Scientist: The target is a MazF-family toxin from Pediococcus: MKINDIATAFVRYLKFDDGKRRPILIVKVKNEFVLAFKITSKFASKSKSVRKNYFEITQWKKANLKKPSWVNLNAQPLEFPIKMVGKSFGHLSEKDRVSFYEFLKKRY

The starting binder is a nanobody: EVQLVESGGGTVQPGGSLRLSCEVSGTISNIIFTGWDRQAPGKQRELVATITSDGSTIYADSVKGRFAISRDKDKNTVYLEMNNLKPEDTAVYYCDVDRTDPRTNRLKRSWGQGTQVTVSS

Predicted complex (target, then binder):
């Protein structure tokens, strides 16, 4: 499992006893945890201020995502125990990796 | 807090080479990326190269094949080897780190003071 890999992770919601597997973008790998941002396809319903911190994965098909997708940078990266992370199923394209790091650096 | 000290800048002729160094000190355990950005007069700061905590490298298209980023973990130092320099590479080069706050996981970025690289025509 590598940085810029896309995997699913089990995400437990506070109001539900069931969790759902969601795509995550891995940004650091530790022995027992990964740090990752959530990936979402729900962009158009967000406010303008929220959307400005969504990074568009322009080559989402090359990343093996099923839908147009964005990385949500409004929140800090989350820690996911490795046992709750599925196998990596995709990775950002080279173009999207460059754009992602440019996007991160411009946020400050 | 982290501190970043860049060195190795200077003036070279087109086609020349320089090696920039960035010594990173302080609280380094939560660093995600270390890299180099540059800013030419009147231009926006732009990515040059980044090395991740697992050793993956990312380069801007304008420097691919000419620049190489590397890391010496024992010295907490990141290097940028710049070859075949062009006048458009003239800029202040900043070492930067992206890290998390260990208590909140908030992303933070720190910059060095920068080192001038001038490629004379």

Numbering runs sequentially along each chain. Where is the site?

Colleague: It covers the target's helical stretch from Glu94 to Lys105, strand residues including Val27, Lys28, Leu35 and Phe37, and loop residues including Ile3, Gln76, Pro77 and Tyr108. Every structure and outcome here is computed, not measured.

Scientist: Is N30A/L107I a predicted improvement over the starting design?

Colleague: No, it's a step backward. The binder's Asn30 only grazes target Lys28, while its Leu107, in CDR3, rests against target Pro77 and Tyr108. The variant has no reliable pose, so neither swap can be singled out.

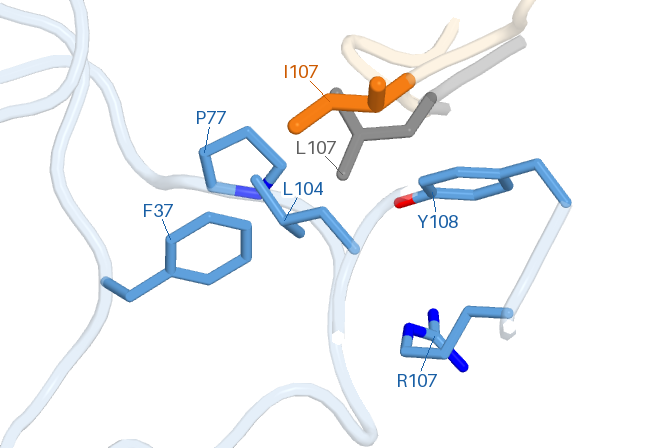
L107I near target Pro77 and Tyr108, with the old side chain gray, the new one orange and target residues blue. Here and below, any dashes link polar atoms that lie close in one sampled model; only those that persist from model to model count as bonds in the text.

Scientist: Does D54Y/R109Y reduce predicted affinity?

Colleague: Yes, it reduces it, and the pose becomes uncertain. In the starting design, CDR2's Asp54 hydrogen-bonds to the backbone of target Ile3, and CDR3's Arg109 to that of target Lys105. Tyrosine may fit poorly at either position.

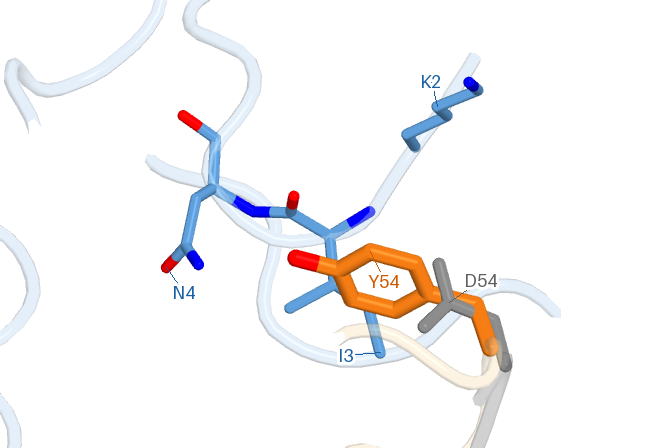
D54Y, laid onto the earlier design's pose, near target Lys2, Ile3 and Asn4.

Scientist: What verdict would you give D98I/L107Y/R109F?

Colleague: Neutral; predicted binding is flat. In CDR3, Ile98 reaches target Leu104, and Tyr107 adds target Phe37 and Leu104 to leucine's contacts. Phe109 still lies against target Lys105 and Tyr108 but lacks arginine's hydrogen bond. Gains and losses may cancel, and the starting design remains the current lead.

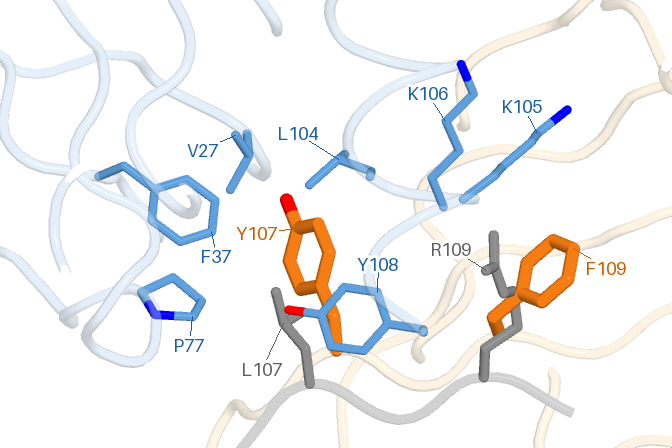
L107Y and R109F near target Phe37, Pro77, Leu104, Lys105 and Tyr108.

Scientist: Does I32F cost us anything?

Colleague: Yes, the prediction is that binding is lost to some degree. CDR1's Ile32 sits against target Val27, and with phenylalanine the model cannot place the binder reliably. The ring may be too bulky for that spot.

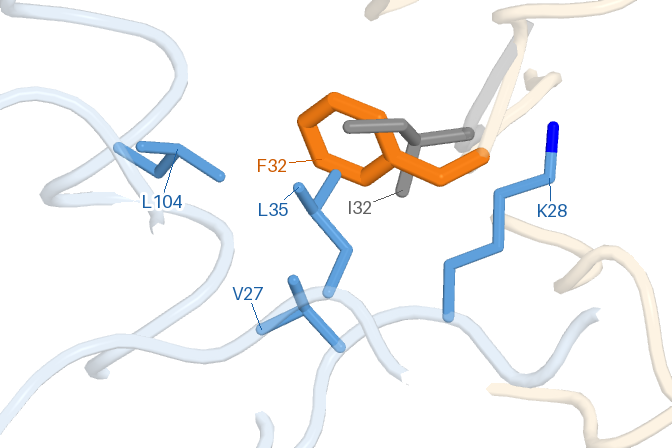
I32F near target Val27, Lys28, Leu35 and Leu104.

Scientist: If the current lead acquires N30Q/N105R, which way would binding move?

Colleague: Downward, the prediction says. Both binder asparagines touch the target only lightly, Asn30 at Lys28 and Asn105 around Leu35, Gln76, Pro77 and Glu79. Arginine could in principle pair with that glutamate, but no dependable pose emerges, and the contacts don't explain the drop.

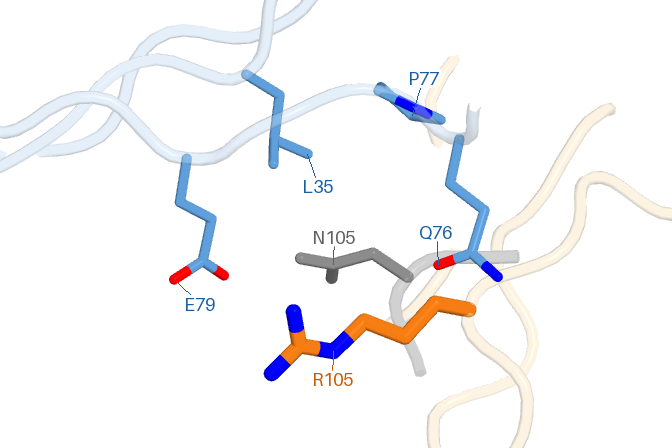
N105R near target Leu35, Gln76, Pro77 and Glu79.

Scientist: Is D54E/D98F an improvement?

Colleague: Yes, a large predicted improvement, and it becomes the current lead. The binder's Glu54 keeps the hydrogen bond to target Ile3. Its Asp98 only skimmed target Lys105 and Tyr108, whereas Phe98 nestles against both and Leu104. Covering that largely nonpolar surface is a plausible cause, though the swaps come together.

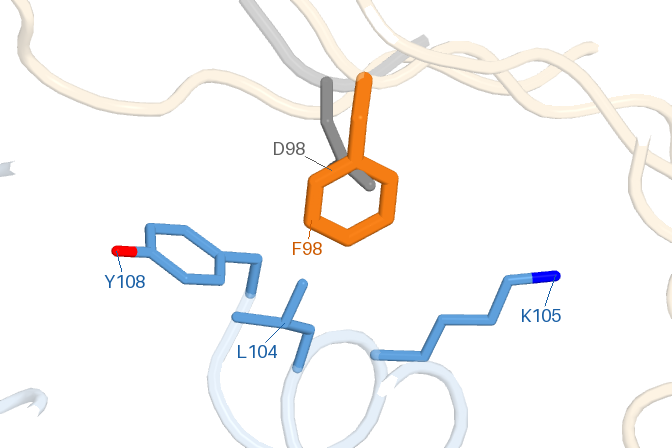
D98F near target Leu104, Lys105 and Tyr108.

Scientist: Does E54D reduce affinity?

Colleague: No, it raises predicted affinity, and we carry it forward. The shorter acid keeps the bond to target Ile3, and neighbouring binder residues Ser56 and Thr57 gain hydrogen bonds to target Arg97, perhaps because CDR2 seats better. The current lead now differs from the start only by D98F, which isolates that swap's benefit.

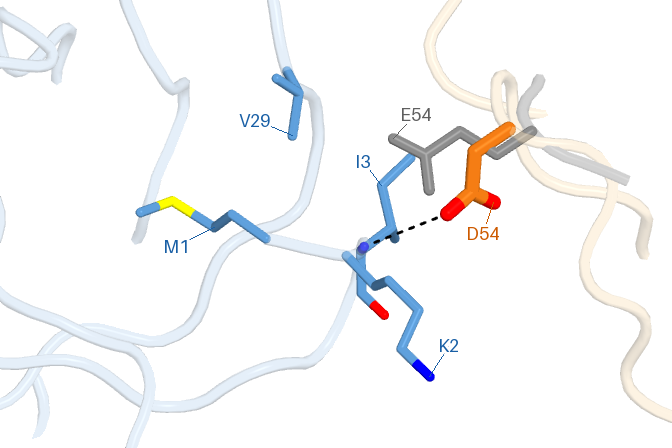
E54D near target Met1, Lys2, Ile3 and Val29.

Scientist: What's your verdict on Y59L?

Colleague: Neutral; modelled binding is flat, so the current lead stays. Tyrosine and leucine at this CDR2 position both just brush target Val98, so there seems little to gain or lose.

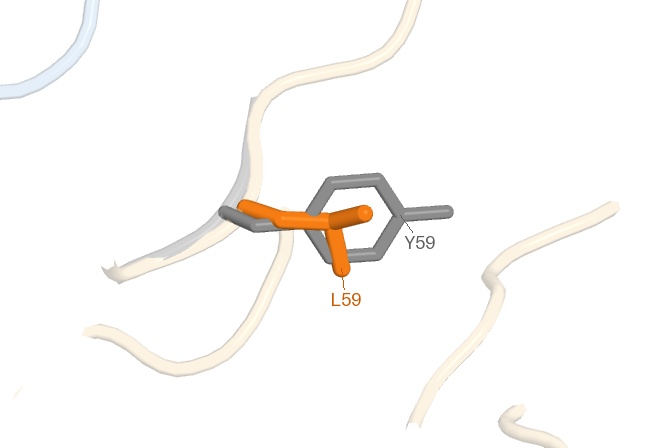
Y59L, with no target residue close enough to be drawn.

Scientist: Does S56D/F98Y/R106S cost us anything?

Colleague: Yes, predicted binding drops. The binder's Asp56 turns a hydrogen bond with target Arg97 into a salt bridge, its Tyr98 adds a bond to target Lys105's backbone, and its Ser106 still touches target Gln76. However, binder Thr57 loses its backbone bond to Arg97. New polar contacts must repay the cost of shedding water, and these may not.

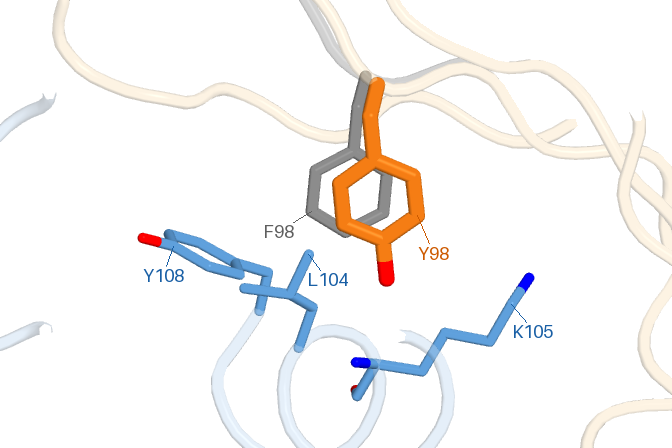
F98Y near target Leu104, Lys105 and Tyr108.

Scientist: Which way would binding move with L107D?

Colleague: Sharply downward, in the prediction. The binder's Asp107 forms a salt bridge with the target's Arg107 and still touches Tyr108, but gives up leucine's contact with target Pro77 and a backbone bond to Gln76. Binder Phe98 also slips off target Lys105. A charge seems a poor substitute for nonpolar packing here.

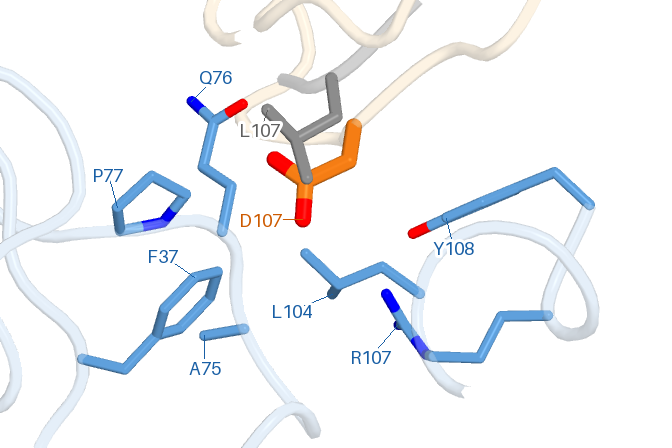
L107D near target Gln76, Pro77, Arg107 and Tyr108.

Scientist: Is F33G/T57S/D96L an improvement over the current lead?

Colleague: No, it's a large predicted step backward, with no trustworthy pose. Glycine removes the CDR1 ring lying against target Tyr101 and Leu104, and leucine cannot keep CDR3's salt bridge to target Lys105. Binder Thr57 bonds through its backbone, which serine retains, so the other swaps are likelier suspects.

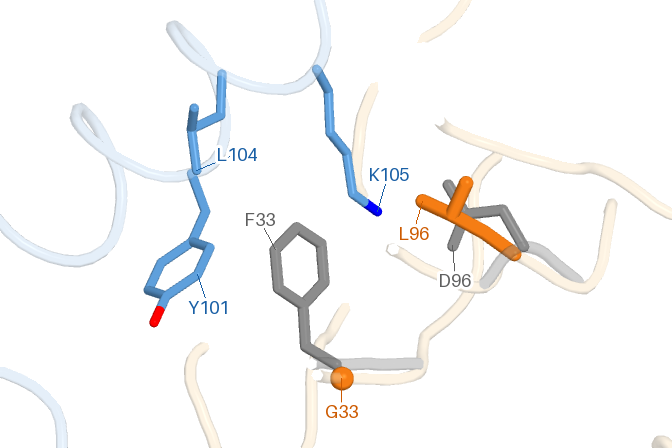
F33G and D96L, laid onto the earlier design's pose, near target Tyr101, Leu104 and Lys105.

Scientist: Does T100S reduce affinity?

Colleague: No, it leaves predicted affinity as is, and we keep threonine. Either side chain at this CDR3 position makes only glancing contact with target Leu35, so the methyl group apparently matters little.

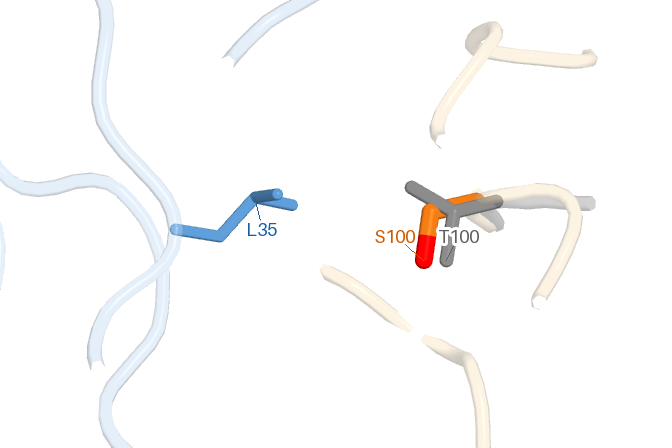
T100S near target Leu35.

Scientist: What verdict does I31E/D54I get?

Colleague: Strongly unfavourable; computed binding goes down. CDR1's Glu31 keeps the backbone bond to target Lys28. CDR2's Ile54 still touches target Ile3 but its side chain cannot hydrogen-bond, and binder Ser56 and Thr57 both let go of target Arg97. CDR2 may be unseated, though Glu31 could share the blame.

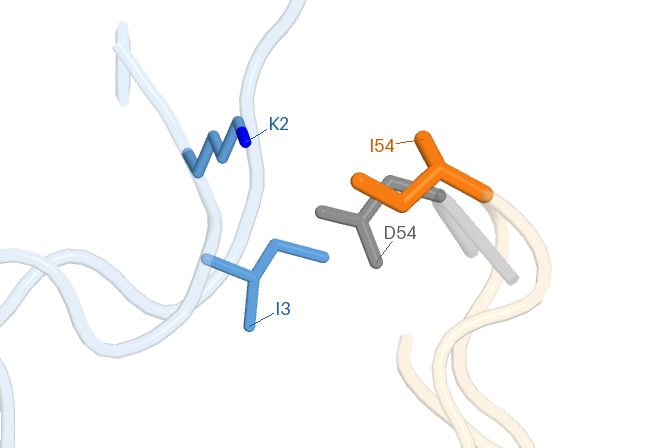
D54I near target Lys2 and Ile3.

Scientist: Is there any cost to T50S/S56A?

Colleague: Yes, modelled binding weakens. In CDR2, Ser50 makes closer contact with target Tyr101 than threonine does, but Ala56 lacks the hydroxyl that bonded to target Arg97. Binder Ile32 also leaves target Val27 and Leu35. The missing hydroxyl is a reasonable suspect, though it isn't isolated.

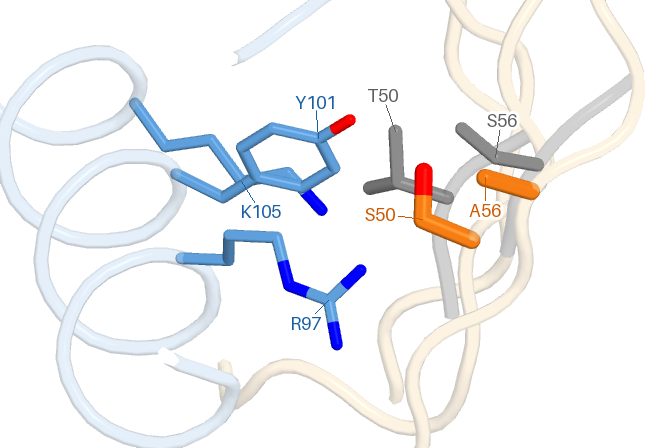
T50S and S56A near target Arg97, Tyr101 and Lys105.

Scientist: If the current lead acquires F33Y/F98L/R106P, where would binding go?

Colleague: Upward, the model says, and this becomes the current lead. The binder's Tyr33 keeps target Tyr101 and Leu104 and adds Lys105. Its Leu98 touches target Leu104 and Tyr108, where phenylalanine touched Lys105 and Tyr108. Its Pro106 keeps target Gln76 and may stiffen CDR3. The gain belongs to the set, and comes despite binder Asp54 losing its bond to target Ile3.

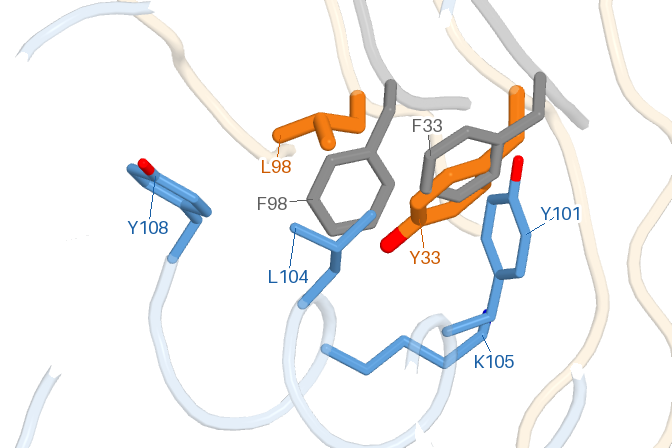
F33Y and F98L near target Tyr101, Leu104, Lys105 and Tyr108.

Scientist: Is S53G/P106V/R109K an improvement?

Colleague: No, it's predicted to be a step backward. The binder's Gly53, like serine, hardly meets the target, and its Val106 still touches target Gln76. Its Lys109 keeps the backbone bond to target Lys105 and the contact with Tyr108, but no longer lies along Lys105. That loss, or floppier loops, could be responsible.

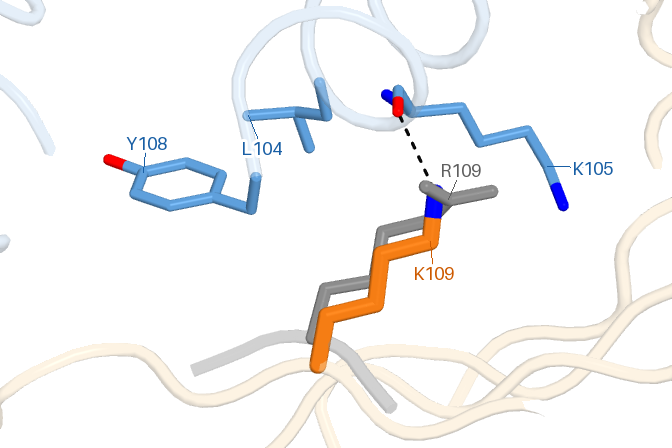
R109K near target Leu104, Lys105 and Tyr108.

Scientist: Does D96Q/P106S/R109D reduce affinity?

Colleague: Yes, it reduces predicted affinity greatly. The binder's Gln96 touches target Lys105 without the salt bridge, and its Asp109 retains only target Tyr108. Its Ser106 gains a hydrogen bond to target Gln76, but that apparently cannot offset the weakened hold on Lys105.

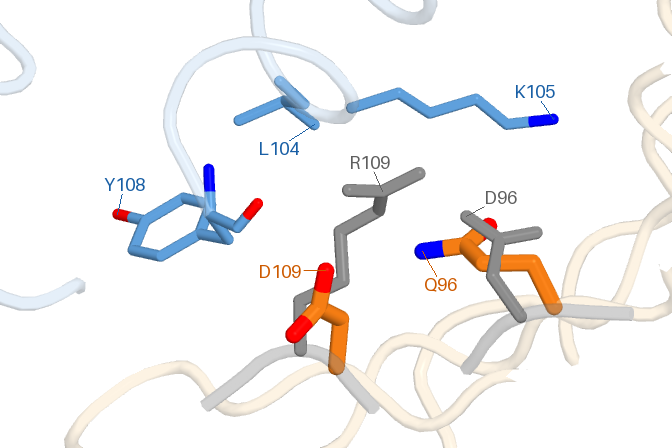
R109D and D96Q near target Leu104, Lys105 and Tyr108.

Scientist: What verdict would you give N30D/I58Q/L98V?

Colleague: Strongly unfavourable; predicted binding goes down. CDR1's Asp30 loses asparagine's hydrogen bond to target Lys30. CDR2's Gln58 trades isoleucine's contacts with target Val98 and Tyr101 for Glu94. CDR3's shorter Val98 touches target Tyr101 instead of Leu104 and Tyr108. Poorer nonpolar coverage may explain it, but no swap stands alone.

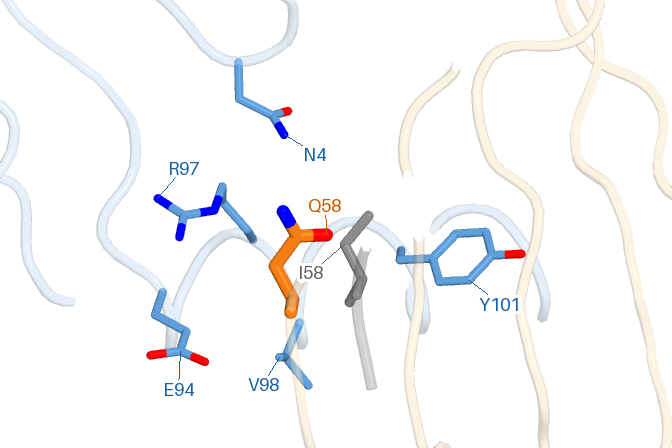
I58Q near target Glu94, Arg97, Val98 and Tyr101.

Scientist: Does R109D on its own cost us anything?

Colleague: Yes, much of the predicted binding is lost, and the pose is no longer reliable. The binder's Arg109 sits near the like-charged target Lys105, so an acid might look attractive. But arginine also bonds to that lysine's backbone and lies along it and target Tyr108. Its reach probably matters more than the repulsion.

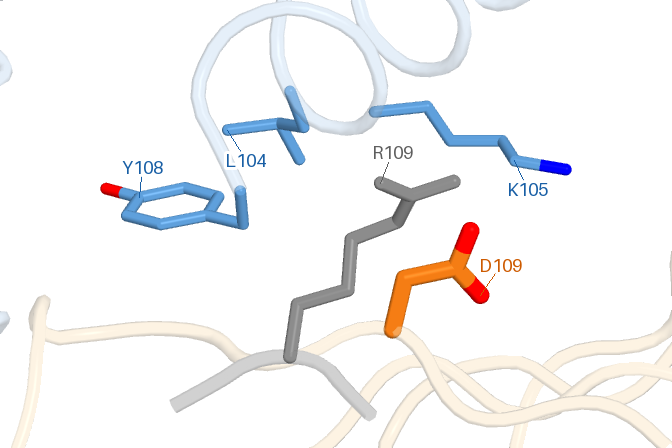
R109D near target Leu104, Lys105 and Tyr108.

Scientist: Which design comes out best overall?

Colleague: The one carrying F33Y/D98L/R106P relative to the start. It is predicted to bind far better, with a confidently modelled interface: EVQLVESGGGTVQPGGSLRLSCEVSGTISNIIYTGWDRQAPGKQRELVATITSDGSTIYADSVKGRFAISRDKDKNTVYLEMNNLKPEDTAVYYCDVLRTDPRTNPLKRSWGQGTQVTVSS

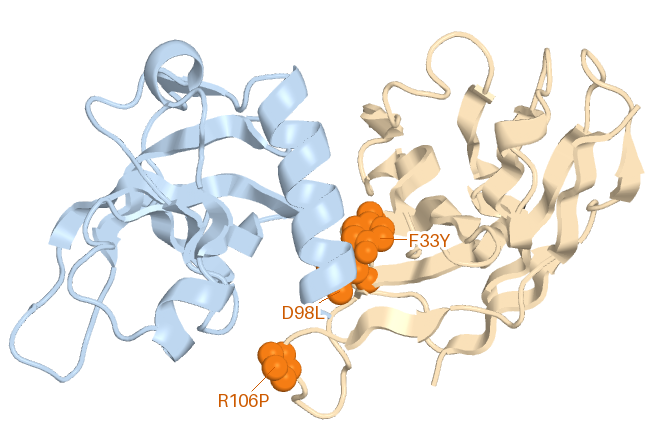
The whole final complex, with the target pale blue, the binder pale orange and side chains that differ from the start as orange spheres.

Scientist: So what does this target want from a binder?

Colleague: The predictions favor nonpolar cover over the target's Tyr101, Leu104 and Tyr108. That means an aromatic at binder position 33 and leucine or phenylalanine rather than aspartate at 98. Alongside, they favor keeping binder Ile32 against target Val27, Ile58 against target Val98 and Tyr101, and Leu107 against target Phe37 and Pro77. Proline suits binder position 106, though its benefit is never isolated.

Around that core, the best model pairs binder Asp37 and Asp96 with target Lys105, whose backbone bonds to binder Arg109. Binder Ser56 and Thr57 hold target Arg97, and aspartate is preferred to glutamate at binder position 54, beside target Ile3. The swaps tried at binder positions 59 and 100 make little difference.

The clearest things to avoid are phenylalanine at binder position 32 and aspartate at 107 or 109, each predicted to weaken binding on its own. An added salt bridge is not enough reason for a swap, especially if it displaces nonpolar packing.